# Substitutions in a nanobody against an HTH cro/C1-type domain-containing protein

Target, an HTH cro/C1-type domain-containing protein: MNNFTEVLDTITRLIDSKKVSNYRIQKDTGVSYGAISELRNGKRKIKNLTLDTAEKLYNYQKQIDKENE

Starting nanobody, numbered sequentially along the chain: EVQLVESGGGVVQPGGSLRLSCAASGFTFSSYTMYWYRQAAGIERELIAYIFSSGSAFYVDSVKGRFTISRDNSENTMYLQMNSLRAEDTGLYYCARPQDSGTTLAGILTANYHWGQGTLVTVSS

Predicted complex (target, then binder):
């Protein structure tokens, strides 16, 4: 059972995207630039994000998805 | 003080339905991921569903398609609609919130939680 596949896949799309800068993510979500940089350079794994941080990034990517529909 | 109060449990026949409620107070409910766990006699508590502040809901396979978690942030209340109940669903149902803001995705099953007192669900003929 993989309760977190949707959350992990969604955040992965945000982290792998070149369309949104670390600065813009910080400004729009409040997640620190450093945390986003560590995710993007592989120093930090998405599964090790706090629930609060994971939710912020998940919701942000889902909002982007809806706007691009 | 964080308080979680479950209600809506009872005795039902197999195939029946119940709706559980979790009334929350003492924290900003709308900012938290909320959880339903259950515990059968002699067994450790089992995660069954959780819901992000946004309303995005997630389920373990054993309840998927039968249970629906929802929340009303304006009423500080989370719900669990349980349909097609089976004898193995019998147990004490708890709502939960993580105690620590540092709980990670990987750590959900081992985290410390604030728990309610539980509401008993008994599925028997």
């Amino acid at each position: 059972m993989n309760n977190f596949t949707e959350v992990l896949d969604t955040i992965t799309r945000l982290i792998d995207s070149k369309k949104v800068s670390n600065y813009r993510i910080q400004k729009d979500t409040g997640v620190s630039y450093g945390a986003i940089s560590e995710l993007r350079n592989g120093k930090r794994k998405i599964k090790n994000l706090t629930l609060d941080t994971a939710e912020k990034l998940y919701n942000y990517q889902k909002q982007i998805d809806k706007e691009n529909e | 003080e964080v308080q979680l109060v479950e209600s809506g449990g009872g005795v039902v026949q197999p195939g029946g339905s119940l709706r559980l409620s979790c009334a929350a107070s003492g924290f900003t409910f709308s900012s938290y991921t909320m959880y339903w766990y259950r515990q059968a006699a002699g067994i450790e508590r089992e995660l069954i569903a959780y819901i992000f502040s946004s309303g995005s809901a997630f389920y373990v396979d054993s309840v998927k398609g039968r249970f629906t978690i929802s929340r009303d942030n304006s009423e500080n209340t989370m719900y669990l609609q349980m349909n097609s109940l089976r004898a193995e669903d019998t147990g004490l149902y708890y709502c939960a919130r993580p105690q620590d803001s540092g709980t990670t995705l990987a750590g959900i099953l081992t985290a410390n939680y604030h728990w309610g007192q539980g509401t008993l669900v008994t599925v028997s003929s």

All structures and outcomes here are computed predictions rather than measurements.

## F52Y and L105F

This variant's predicted engagement with the target fades sharply. In the starting design, our first reference, CDR2 Phe52 rests against target Val7, Glu55 and Tyr58. CDR3 Leu105 contacts target Val7, Lys47, Leu51 and Ala54, and pairs backbones with Leu49. The variant cannot be placed reliably. Both side chains grow, so crowding is plausible, but either could be responsible.

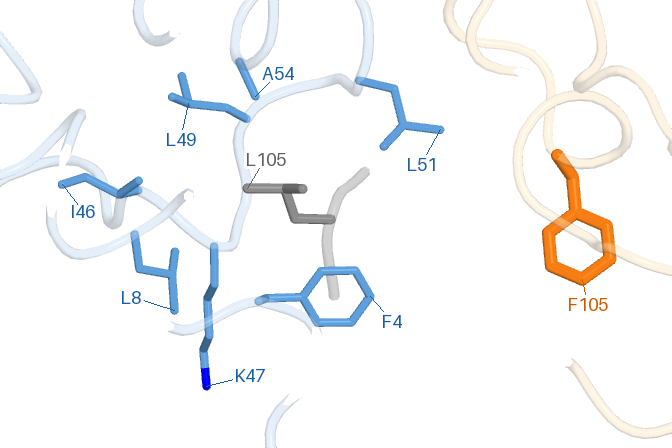
L105F laid onto the reference pose near target Phe4, Leu8 and Leu51, with the old side chain gray, the new one orange and target residues blue. These views use one predicted model apiece and draw its polar contacts as dashes; only those that persist from model to model count as bonds in the text.

## G102L

Under G102L, the modelled interface becomes neither stronger nor weaker, and the reference stays. Like glycine, leucine at this CDR3 position only grazes target Thr50, so its extra hydrophobic surface apparently finds little to cover. Binder Thr33 loses its hydrogen bond to target Glu55, at no evident net cost.

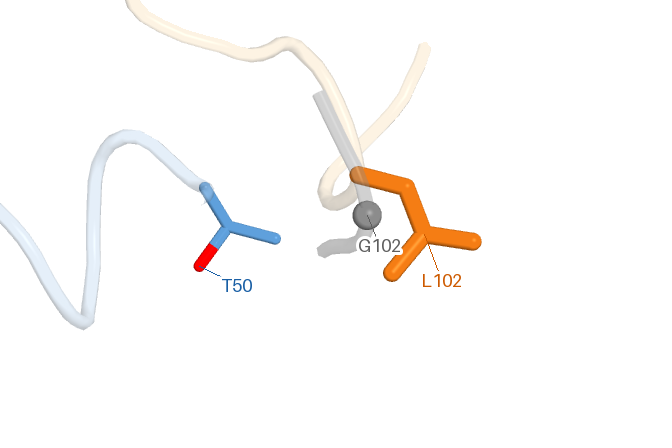
G102L beside target Thr50.

## S101R

The predicted verdict on S101R is an improved binder. CDR3 Ser101 hardly reaches target Thr50 and Asp52, whereas the longer, positively charged arginine forms a salt bridge with Asp52, the likely source of the gain. Target Glu55 also gains a backbone hydrogen bond involving binder Ser54 and loses its bond to binder Thr33. This variant becomes the reference.

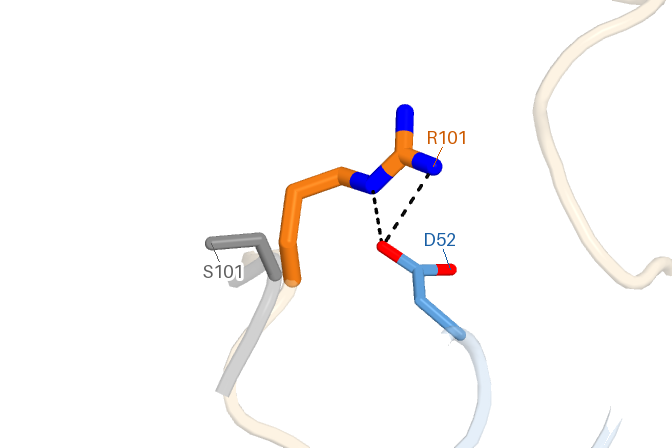
S101R beside target Asp52.

## F52S

With F52S, predicted engagement falls steeply, and no dependable binding arrangement emerges. Small, polar serine probably cannot replace the broad surface that the binder's ring lays against target Val7, Glu55 and Tyr58. Phe52 stays.

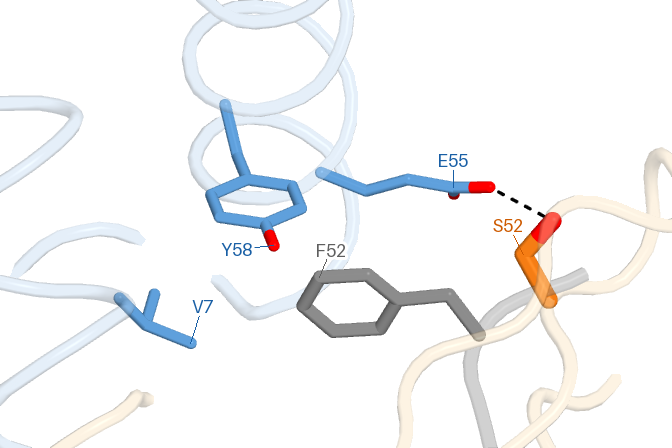
F52S with target Val7, Glu55 and Tyr58.

## F52Y and G102H

Under this pair, the interface is expected to become far weaker, and its geometry is uncertain. Binder Gly102 only skims target Thr50 and tolerates leucine, so suspicion falls on Tyr52, whose hydroxyl may not fit where phenylalanine packs. F52Y now appears in two large losses, though never alone.

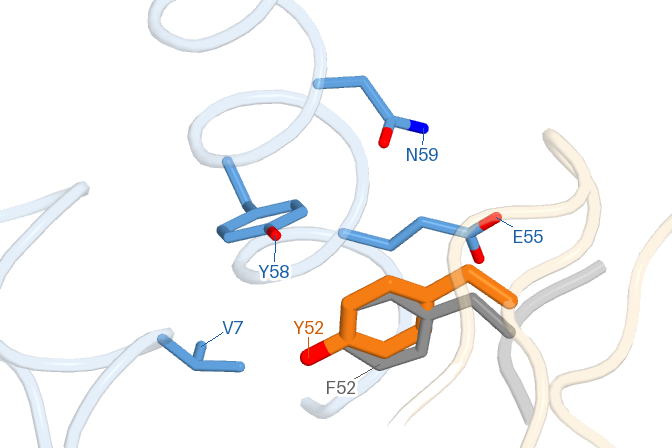
F52Y with target Val7, Glu55, Tyr58 and Asn59.

## A106Q

A106Q is computed to give an impaired binder. Either CDR3 residue lies against target Lys47 and shares a backbone hydrogen bond with it, so the contacts don't explain the loss. Perhaps restraining a long, polar side chain costs something without earning a new bond.

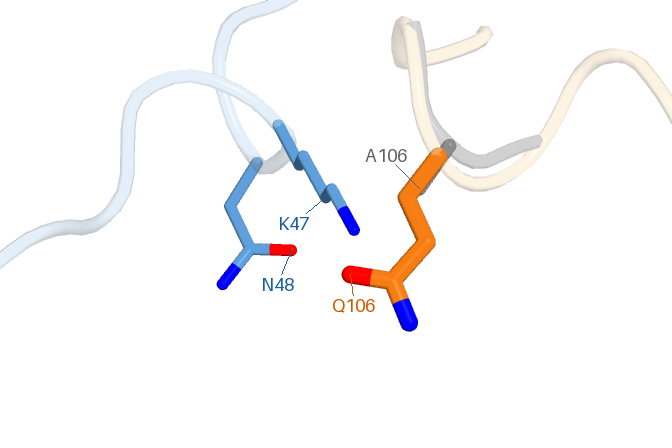
A106Q near target Lys47 and Asn48.

## T103H and T104L

Predicted engagement drops heavily for this variant, which has no trustworthy placement. In the reference, CDR3 Thr103 leans on target Leu51 and pairs with its backbone, while binder Thr104 contacts target Asn48 and Leu49. Two bulkier neighbours may disturb this close approach, though their effects cannot be separated.

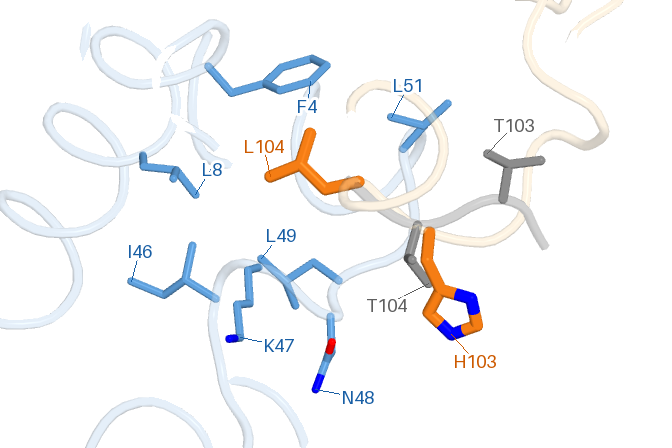
T103H and T104L near target Asn48, Leu49 and Leu51.

## A57T and I108V

With these substitutions, the modelled interface weakens. CDR2 Ala57 has no steady target contact, and threonine merely brushes target Tyr58. In CDR3, valine keeps isoleucine's partners, target Phe4 and Leu51, with one carbon fewer.

Elsewhere, binder Tyr50 loses its hydrogen bond to the target's Asn3 backbone, and binder Phe58 leaves target Val7 and Tyr58. Either a shifted CDR2 or thinner hydrophobic packing could account for the decline.

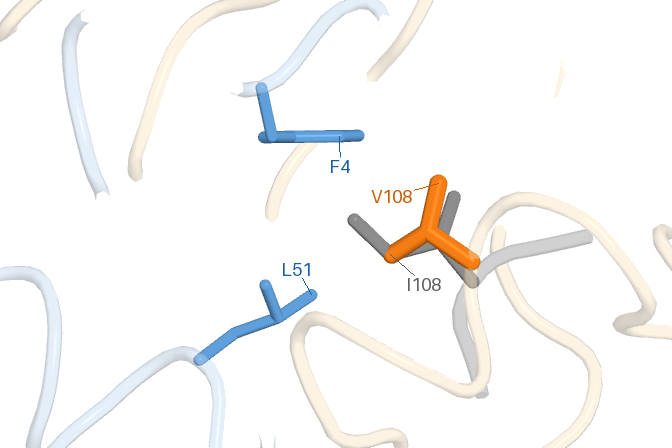
I108V with target Phe4 and Leu51.

## T103Y and L105W

The prediction here is a severely impaired binder with no reliable bound position. Binder Leu105 normally sits among target Val7, Ile46, Lys47, Leu51 and Ala54, and positions 103 and 105 together hydrogen-bond to the target backbone at Lys47, Leu49 and Leu51. Either large ring might push the loop out of bonding range.

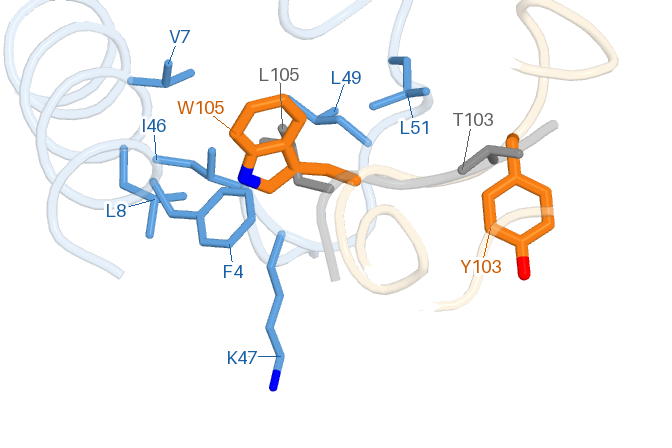
T103Y and L105W near target Phe4, Val7, Ile46 and Leu51.

## S56H and T103M

This variant's engagement is expected to fade. CDR2 Ser56 scarcely meets target Tyr58 and Asn59, while histidine settles against Tyr58. Binder Met103 keeps threonine's packing and backbone bond with target Leu51. The contacts leave the loss unexplained, a reminder that an added contact need not improve a design.

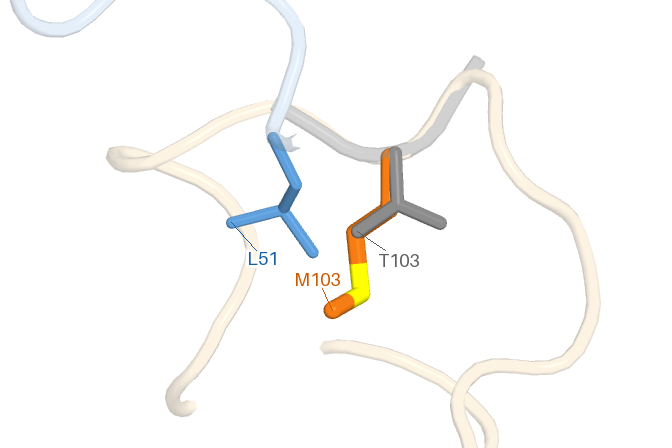
T103M beside target Leu51.

## S53T and R101G

Under this pair, the predicted interface becomes much weaker, and the nanobody cannot be positioned with confidence. Glycine removes the side chain that bridges to target Asp52 and may loosen CDR3. CDR2 Ser53 hydrogen-bonds to target Glu55, and although threonine keeps a hydroxyl, its methyl group could upset that geometry. Both may contribute.

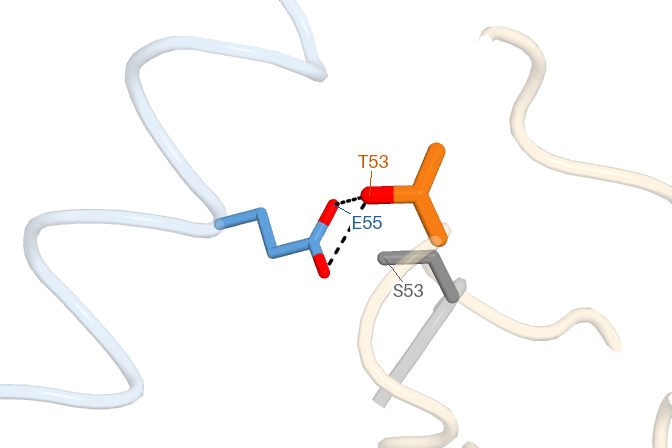
S53T beside target Glu55.

## S56W and L105I

The computed verdict is a greatly improved binder. Where Ser56 has only marginal contact, tryptophan lies against target Tyr58 and Lys62. An aromatic ring and a long, cationic side chain both make good partners for an indole.

At binder position 105, isoleucine branches closer to the backbone and trades target Val7 and Leu51 for Phe4 and Leu8, retaining Ile46, Lys47 and Ala54. Its backbone still bonds to target Leu49 but no longer to Lys47. Binder Ser54 also gains a hydrogen bond to target Glu55. Better packing at either site could explain the gain, and both substitutions join S101R in the reference.

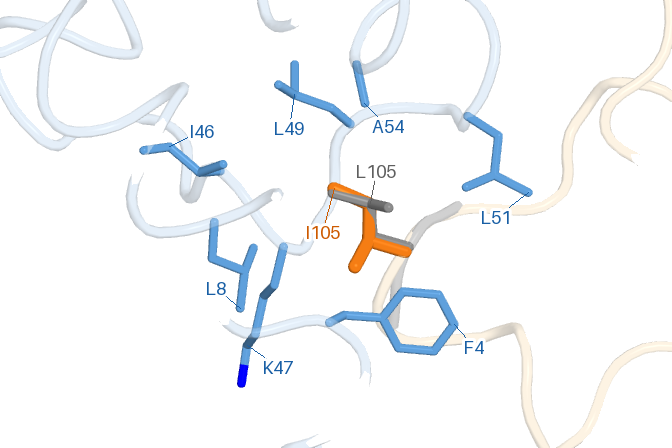
L105I among target Phe4, Leu8, Ile46, Lys47 and Ala54.

## F58I

Predicted engagement declines with F58I. This CDR2 position still contacts target Glu6, Val7 and Tyr58, and binder Leu109 even picks up target Phe4. The partners alone don't explain the result, though a flat ring may cover them better than a smaller, branched chain.

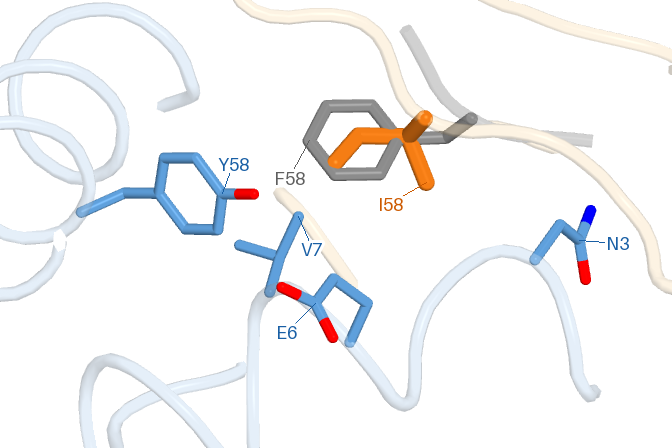
F58I with target Asn3, Glu6, Val7 and Tyr58.

## T104Q

Under T104Q, the interface is predicted to weaken. Glutamine keeps threonine's contacts with target Asn48 and Leu49 and adds a hydrogen bond to the Asn48 backbone, but binder Ile105 loses target Ile46. The new bond may not repay the cost of ordering a flexible side chain.

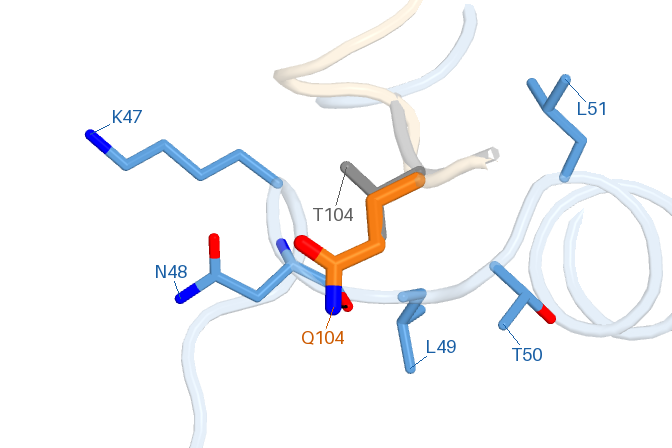
T104Q along target Lys47 through Leu51.

## R101H and T103I

This pair yields a roughly equivalent binder in the prediction, so the reference stands. Histidine replaces the salt bridge to target Asp52 with a hydrogen bond and packing. Isoleucine, beta-branched like threonine, preserves both interactions with target Leu51, and binder Trp56 gains a hydrogen bond to target Asn59. Both substitutions may be tolerated, or their effects may cancel.

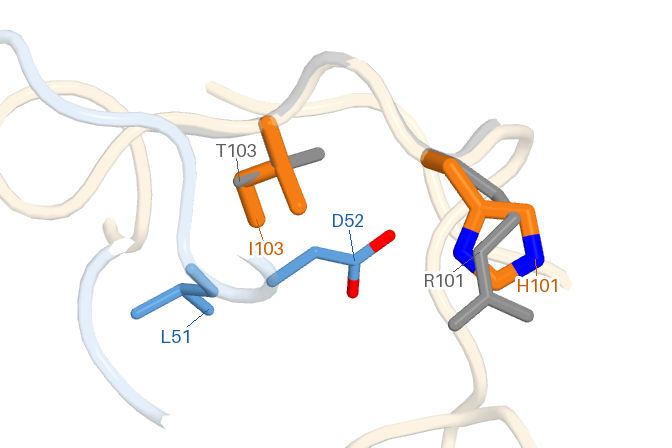
R101H and T103I with target Leu51 and Asp52.

## S53G and S54R

Modelled engagement diminishes for this CDR2 variant. Gly53 keeps the backbone hydrogen bond to target Glu55 but loses the hydroxyl's bond. Arg54 gains a salt bridge to Glu55 and rests against it and target Asn59, giving up serine's side-chain bonds to both. Binder Val60 and Ile105 also lose target Asn3 and Ile46, respectively. The charge pair apparently cannot make up for what is lost.

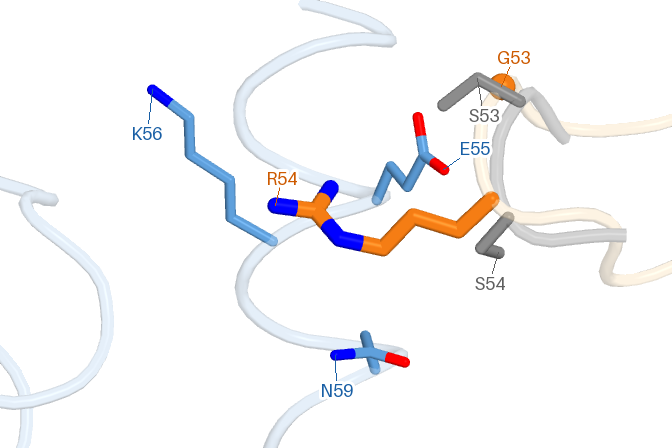
S53G and S54R near target Glu55, Lys56 and Asn59.

## R101T and I105L

With these substitutions, the computed interface becomes far weaker. Binder Thr101 loses the salt bridge to target Asp52 and only brushes Thr50. Leucine at 105 returns to target Val7 and Leu51, leaving Phe4 and Leu8. Trp56 is still present, so it cannot sustain the reference's advantage alone, but the loss cannot be apportioned between 101 and 105.

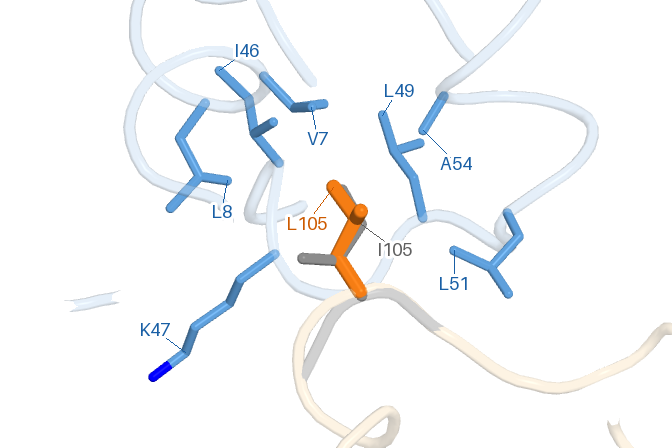
I105L among target Val7, Leu8, Ile46, Leu51 and Ala54.

## P98L and G102K

The predicted verdict is an improved binder, and both CDR3 substitutions are kept. Pro98 has no steady target contact, and leucine only grazes target Leu51. Lys102, like glycine, just skims target Thr50.

The clearer changes lie elsewhere: binder Thr33 and Phe52 gain packing against target Leu51, and binder Tyr50 against target Val7. Meanwhile, binder Ser54 loses a hydrogen bond to target Glu55, and binder Thr103 and Ile105 lose packing with target Leu51 and Ile46, respectively. The benefit may come from a subtle reseating of the nanobody, with neither substitution isolated as its cause.

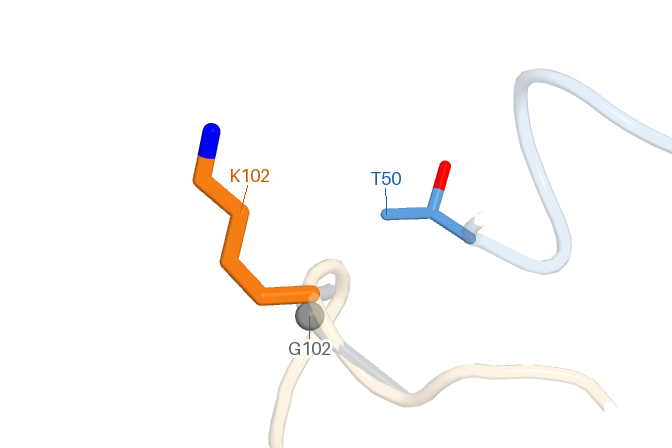
G102K beside target Thr50.

## What this target wants

The best design carries S56W, P98L, S101R, G102K and L105I. It is predicted to bind far better than the start, with a confidently modelled interface.

Its sequence: EVQLVESGGGVVQPGGSLRLSCAASGFTFSSYTMYWYRQAAGIERELIAYIFSSGWAFYVDSVKGRFTISRDNSENTMYLQMNSLRAEDTGLYYCARLQDRKTTIAGILTANYHWGQGTLVTVSS

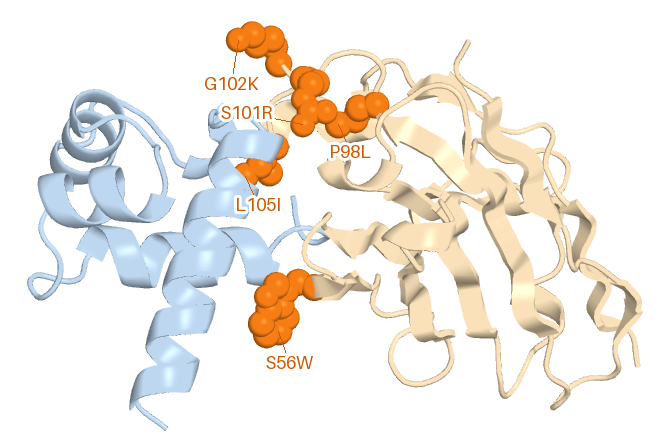
The final complex, with the target pale blue, the binder pale orange and the substituted side chains as orange spheres.

In the binder's CDR2, the predictions favor aromatic packing: Phe52 and Phe58 around target Val7 and Tyr58, and Trp56 against target Tyr58 and Lys62. Beside these rings, the small hydroxyl side chains of Ser53 and Ser54 suit target Glu55 and Asn59.

In CDR3, they favor a partner for target Asp52, with Arg101 the best supported. Compact residues at binder positions 103 to 106 accompany backbone pairing with target Lys47, Leu49 and Leu51, while aliphatic Ile105 and Ile108 cover the hydrophobic patch around target Phe4. Trp56 with Ile105, and Leu98 with Lys102, are supported as pairs.

The predictions argue against F52S, F58I, T104Q and A106Q individually. Tyrosine at binder position 52 and aromatic rings at 103 or 105 also look risky, although that evidence comes only from combined substitutions.